Side-chain changes in a minibinder directed at a cold-shock domain protein

The target is a 'cold-shock' DNA-binding domain-containing protein from Pseudovibrio, possibly a single domain of it: MNLVQFGTVKSFDHLAGKGWITPDDGSHDIMVKRAAVKKARLGQICEGQTLGFRVSGTASSAIDLWATFSNR

The starting design is a minibinder of 73 residues: SAARIIREVQAAVRRRAARGIDEPHEIGRFATEALRRRGLTIRQVRYGVVRVMANLDRIRARRRRARGEPPPQ

Structure prediction before any mutation:
């Protein structure tokens, strides 16, 4: 069972292949792995980018990512 | 109304799923863009996408069962 959330990329460490998304609802930051970004065909993600995603119930990481627009 | 717009987007998602277009990240992107384009607020878009993705999960689960894959008990 995978919860849908929206959030903003807080950081992404290209060497470590992982980063963090801050959810809009105030819940704890969620880890995001390079593999999930690659599967979603997003290219590189960077701080400030807004995403929709699902949180894996077992791994507590972001999966099924998609770009959202902000005020652009 | 927001409820009607969300129902319309859900119907569009069902049509996409019927054609085999059901990857969660693709549907999530589609629904987010479709709801925003209809002028919903960001809060309404979030709510609508949650509803759309829950419905997609049900559609995908139904299709797995129809293919003869029994659920774990």
């Amino acid at each position: 069972m995978n919860l849908v959330q929206f959030g903003t990329v807080k950081s992404f460490d290209h060497l470590a292949g992982k980063g963090w998304i801050t959810p809009d609802d105030g819940s704890h930051d969620i880890m995001v792995k390079r593999a999930a970004v690659k599967k979603a065909r997003l290219g590189q993600i960077c701080e400030g980018q807004t995403l929709g995603f699902r949180v894996s119930g077992t791994a507590s990481s972001a999966i099924d990512l998609w770009a959202t627009f902000s005020n652009r | 109304s927001a409820a009607r717009i969300i129902r319309e987007v859900q119907a569009a998602v069902r049509r996409r799923a019927a054609r085999g277009i059901d990857e969660p990240h693709e549907i999530g992107r589609f629904a987010t863009e479709a709801l925003r384009r209809r002028g919903l607020t960001i809060r309404q878009v979030r709510y609508g996408v949650v509803r759309v993705m829950a419905n997609l999960d049900r559609i995908r689960a139904r299709r797995r069962r129809a293919r003869g894959e029994p659920p774990p008990q």

The site comprises the target's strand residues Val4, Phe6 and Arg54, its helical Ala40, and loop residues including Asp24, Asp64, Trp66, Thr68 and Phe69. Helix 2 of the binder lies mainly along the loop bearing Trp66, while helix 3 covers the strand residues. All structures and binding outcomes described here are computed, and none is measured in the laboratory. Each mutant is made from, and compared with, the best design so far, called the parent sequence.

1. The p.Asp57Glu mutant looks, in prediction, like neither a better nor a worse binder than the parent sequence, which is retained. In helix 3, Asp57 forms a salt bridge with target Arg54, whereas the longer glutamate only grazes that residue. The exact geometry of the pair therefore seems dispensable, at least while the negative charge is kept.

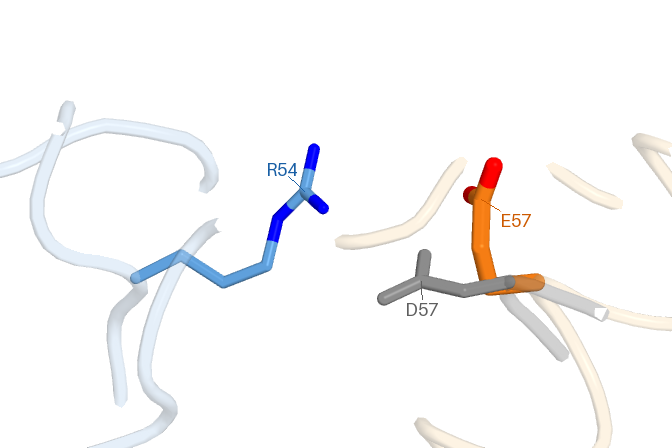
The p.Asp57Glu change beside target Arg54, with the old side chain in gray, the new one in orange and the target in blue. Throughout, dashed lines are the polar contacts of just the one model drawn; the text follows the consensus of the predictions, so the two can differ.

2. In the p.Met53Arg mutant, predicted recognition of the target is far poorer, and the change is discarded. Met53, in helix 3, rests against target Val4 and Arg54. The mutant cannot be placed reliably on the target, so its contacts are unknown, but a positive charge plausibly suits neither the nonpolar valine nor the like-charged arginine.

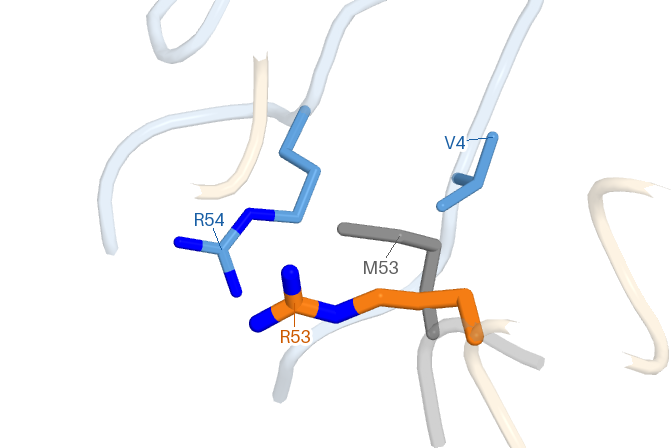
The p.Met53Arg change with target Val4 and Arg54.

3. With p.Arg36His/p.Arg46Gln, binding is expected to increase, and this mutant becomes the parent sequence. In helix 2, histidine preserves the packing of Arg36 against target Phe69. In helix 3, Gln46 stays on target Phe6 and replaces the salt bridge to target Asp24 with a hydrogen bond. Shorter, largely neutral side chains may sit more comfortably on this aromatic surface, although neither change can be credited alone.

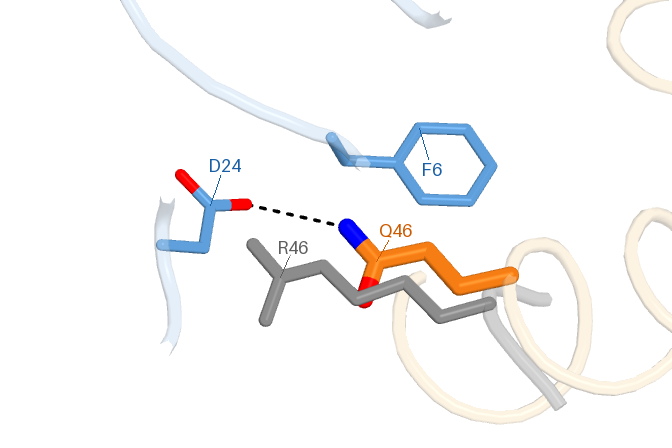
The p.Arg46Gln change with target Phe6 and Asp24.

4. The binder next receives p.Gln46Met/p.Gln73Met. The predicted outcome is a decline in binding, and the pair is dropped. Met46 still meets target Phe6 but lacks the amide that bonds to target Asp24. Position 73, in the binder's terminal loop, has no persistent target contact before or after. Lost polarity at position 46 is thus the likelier cause, though it is not tested separately.

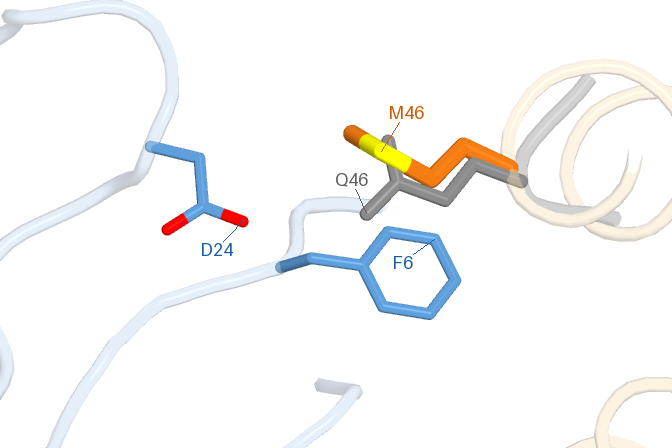
The p.Gln46Met change with target Phe6 and Asp24.

5. The p.Val50Ala mutant is predicted to bind about as strongly as the parent sequence and is not adopted. Alanine keeps this helix 3 position against target Val4, but the binder shifts. Its Thr32, Ile42 and Val45 reach target Phe6 as Val49 leaves it, while His25 parts from target Asp64 and Gln46 loses its hydrogen bond to target Asp24. These gains and losses appear to cancel.

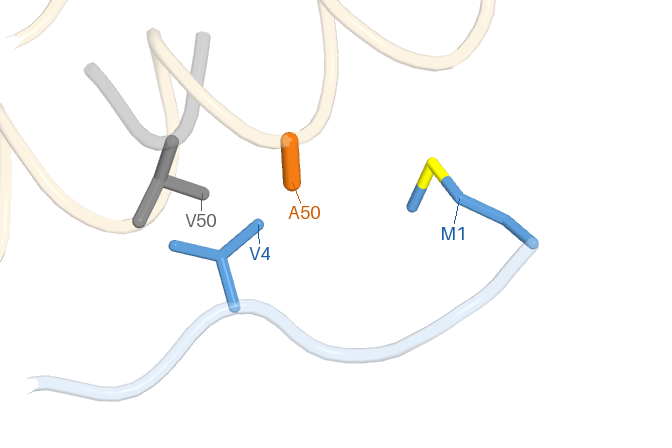
The p.Val50Ala change with target Met1 and Val4.

6. As modelled, p.Val50Thr looks like a better binder than the parent sequence and replaces it. Threonine resembles valine in shape and keeps the contact with target Val4, while adding packing against target Leu3 and a hydrogen bond to the Val4 backbone. The contacts gained and lost elsewhere match those of the alanine mutant, which suggests that the advantage comes from threonine's own interactions.

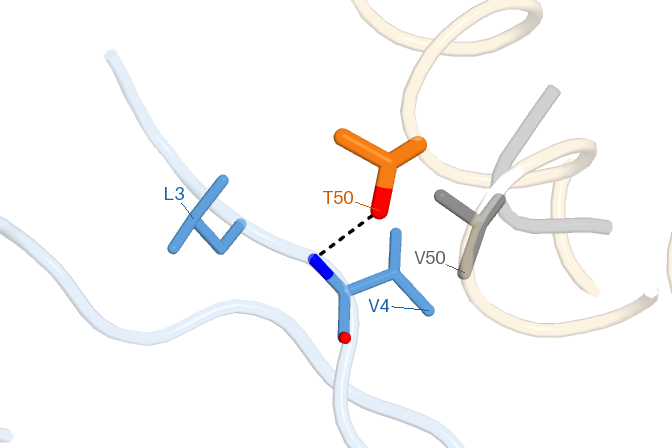
The p.Val50Thr change with target Leu3 and Val4.

7. In the p.Ile42Arg mutant, computed recognition of the target is intact but no better, so the parent sequence stands. Ile42, in helix 3, lies against target Phe6 and Phe69, whereas arginine forms a salt bridge with target Asp24. Phe69 also loses the binder's Thr32 and His36 and gains its Glu33. The new charge pair may compensate for the lost nonpolar packing.

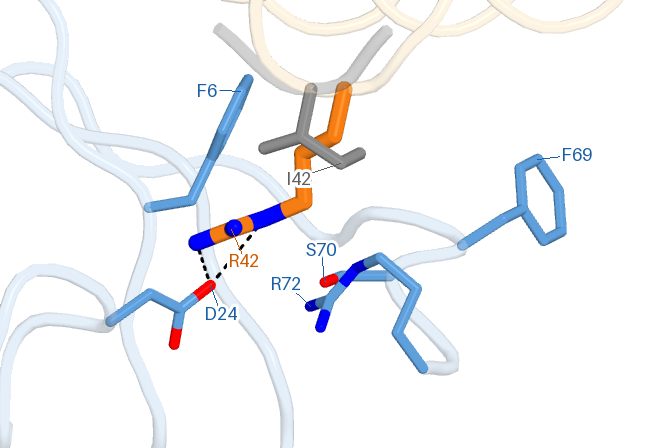
The p.Ile42Arg change with target Phe6, Asp24, Phe69, Ser70 and Arg72.

8. With p.Ile42Thr, binding is expected to stay level, and the change is not carried forward. The smaller threonine leaves target Phe69 and only brushes target Phe6, and the binder's Thr32 and His36 again lose Phe69. Since both a long charged residue and a short polar one are tolerated, the packing of isoleucine here seems to contribute little.

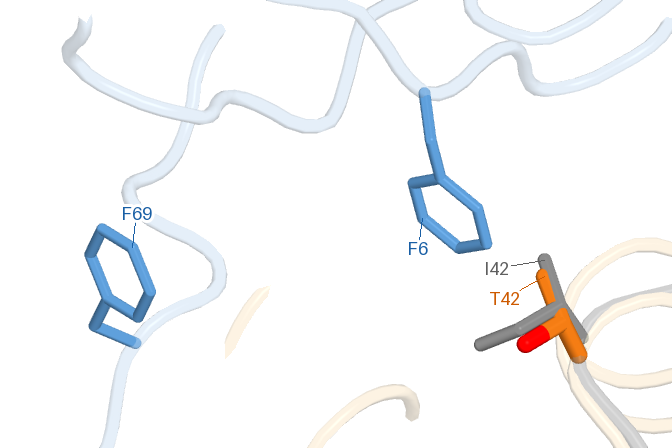
The p.Ile42Thr change with target Phe6 and Phe69.

9. The changes p.Arg29Trp/p.Met53Tyr are made together. The predicted outcome is a steep decline, and both are discarded. In helix 2, tryptophan lies against target Trp66 as Arg29 does. Tyr53 keeps methionine's contacts with target Val4 and Arg54 and adds Trp66, while binder Gln46 gains Val4 and binder Thr50 loses target Leu3. The contacts do not explain so large a loss. Rigid rings may fit less well than flexible chains, but either change could be responsible.

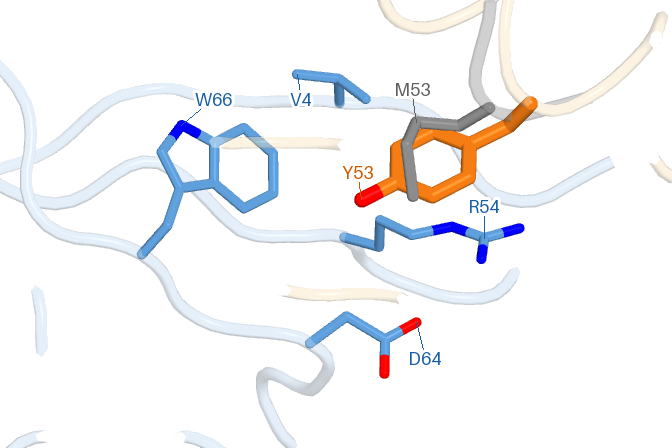
The p.Met53Tyr change with target Val4, Arg54, Asp64 and Trp66.

10. The p.Met53Gln mutant is predicted to bind far less strongly and is rejected. Glutamine remains against target Arg54 but loses target Val4, although binder His25 regains target Asp64. Because glutamine is close to methionine in length, the result points to a need for nonpolar character beside Val4, in agreement with the arginine mutant at this position.

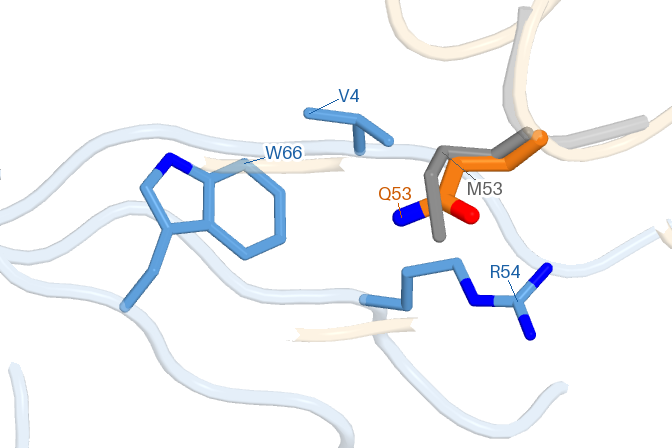
The p.Met53Gln change with target Val4, Arg54 and Trp66.

11. In prediction, p.Asp57His looks like a much worse binder than the parent sequence and is set aside. Histidine touches target Arg54 without the salt bridge, and the binder shifts. Its Gly28 loses a backbone hydrogen bond to target Trp66, Arg29 leaves the same residue, and Thr32 moves from target Phe6 to Thr68. New contacts from binder Ile42 to target Asn71 and from Met53 to Trp66 do not compensate. Given that glutamate is tolerated, negative charge appears to be what position 57 requires.

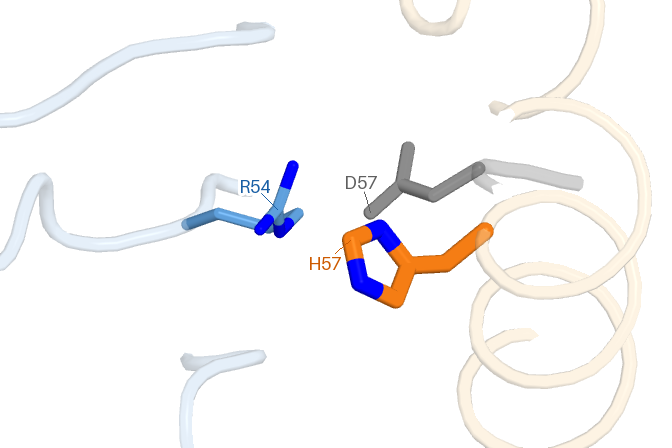
The p.Asp57His change with target Arg54.

12. In the p.Pro24Thr mutant, modelled recognition is poorer, so proline stays. Either residue, in helix 2, rests on target Asp64. Elsewhere the binder's His25, Gln46 and Met53 gain target Arg41, Val4 and Trp66 respectively, and its Ile42 loses target Phe6. These exchanges offer no clear explanation, though the rigid proline ring may help to fix the local backbone.

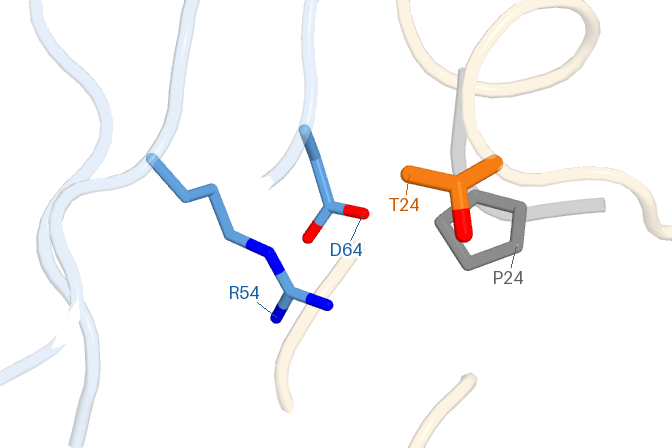
The p.Pro24Thr change with target Arg54 and Asp64.

13. Once p.Arg29Gln is introduced, binding is expected to remain level with the parent sequence, which is kept. Glutamine lies against target Trp66 as arginine does, while binder Gln46 gains target Val4 and binder Ile42 loses target Phe6. The contact with the indole ring apparently needs no positive charge.

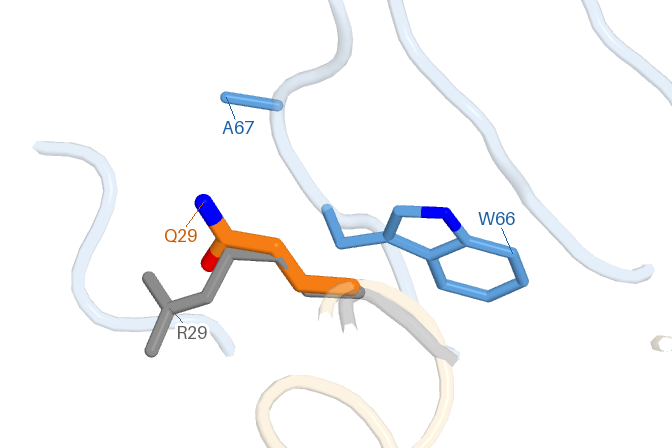
The p.Arg29Gln change with target Trp66 and Ala67.

14. The next change is p.His25Leu. The computed outcome is a large decline in binding, and histidine is retained. His25, in helix 2, sits against target Ala40, and leucine keeps this contact and adds target Lys39. Lost packing therefore cannot account for the result. The flat, polar imidazole may suit these surroundings better than a branched hydrocarbon.

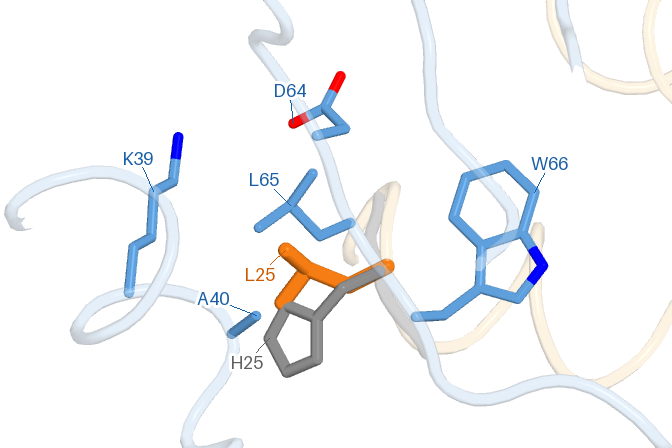
The p.His25Leu change with target Lys39, Ala40, Asp64, Leu65 and Trp66.

15. The p.Val45Trp mutant is predicted to bind more strongly and becomes the parent sequence. In helix 3, valine reaches only target Phe6, whereas tryptophan spans Phe6, Thr68 and Phe69. The binder's His25, Thr32 and Glu33 gain target Asp64, Thr68 and Phe69 respectively. In exchange, its Thr32 and Ile42 leave Phe6, and Gln46 loses a hydrogen bond to the backbone of target Val4. The broad indole probably outweighs these losses by covering aromatic surface on both strand and loop.

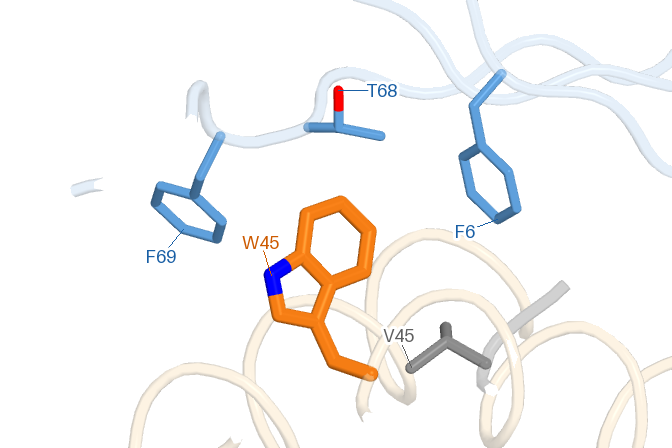
The p.Val45Trp change with target Phe6, Thr68 and Phe69.

16. As computed, p.Thr32Leu/p.Ile42Asn looks like a far worse binder than the parent sequence and is discarded. In helix 2, Thr32 hydrogen-bonds to target Trp66 and touches Thr68 and Phe69, but leucine keeps only Thr68. Asn42 gives up isoleucine's contact with target Asn71. Binder Gly28 and His36 lose their hydrogen bonds to target Trp66 and the Arg72 backbone, and binder Trp45 leaves Phe69, although His25 gains a bond to the backbone of target Lys39. The earlier tolerance at position 42 implicates the loss of the small, hydroxyl-bearing Thr32, without proving it.

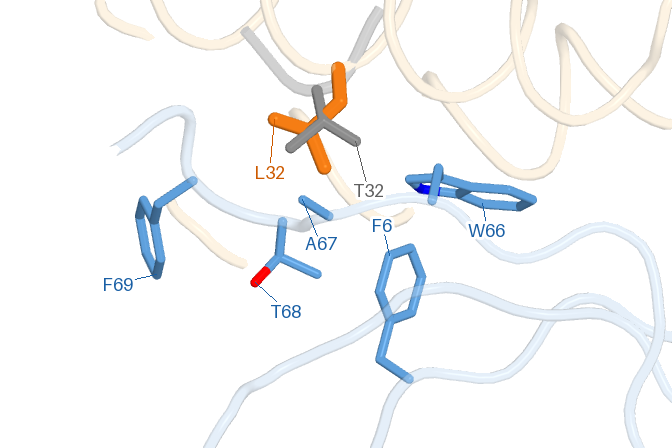
The p.Thr32Leu change with target Phe6, Trp66, Ala67, Thr68 and Phe69.

17. In the p.Glu33Ala/p.Thr50Ser mutant, predicted recognition is poorer, and neither change is kept. Glu33, in helix 2, lies against target Phe69, which alanine scarcely reaches. Thr50 by now only skims target Val4 and Phe6, as does serine. Reduced cover of Phe69 is the more visible cause, but removal of the threonine methyl group may also contribute.

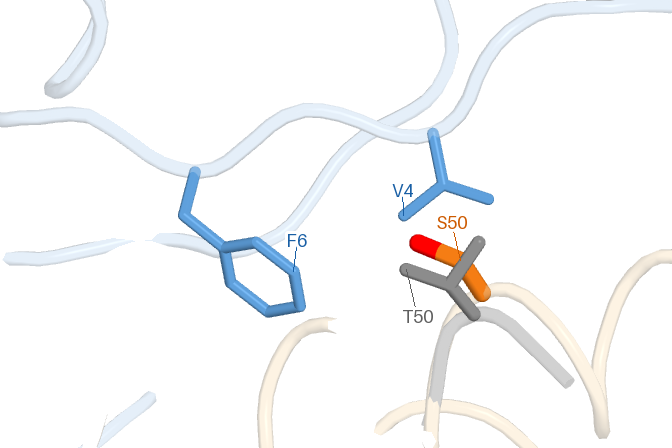
The p.Thr50Ser change with target Val4 and Phe6.

The best design overall is mutant 15, which carries p.Arg36His/p.Val45Trp/p.Arg46Gln/p.Val50Thr. Its interface is modelled with confidence, and it is predicted to bind far better than the starting design. Its sequence is: SAARIIREVQAAVRRRAARGIDEPHEIGRFATEALHRRGLTIRQWQYGVTRVMANLDRIRARRRRARGEPPPQ

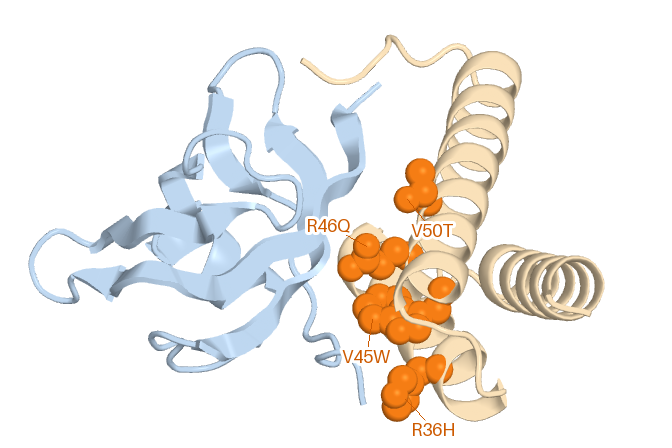
The final complex, with the target in pale blue, the binder in pale orange and the side chains that differ from the start as orange spheres.

The predictions favor a binder that covers the target's Val4, Phe6, Trp66 and Phe69 and places polar groups around them. On helix 3, this means a large aromatic residue at position 45, a flexible nonpolar methionine at 53 and an acidic residue at 57, facing target Arg54. Threonine is favored at 50, although its contacts fade once Trp45 is present. On helix 2, the favored arrangement keeps Pro24 and His25 near target Asp64 and Ala40, Gly28 and Thr32 hydrogen-bonded to Trp66, and Glu33 against Phe69. The binder's His36 and Gln46 are favored as a pair over arginines, while position 29 accepts glutamine and position 42 accepts arginine or threonine.

The predictions disfavor a charged or polar residue at binder position 53, loss of the acid at 57, leucine at 25 and threonine at 24. On the weaker evidence of paired changes, they also disfavor leucine at 32, alanine at 33, methionine at 46 and bulky rings at 29 and 53 together.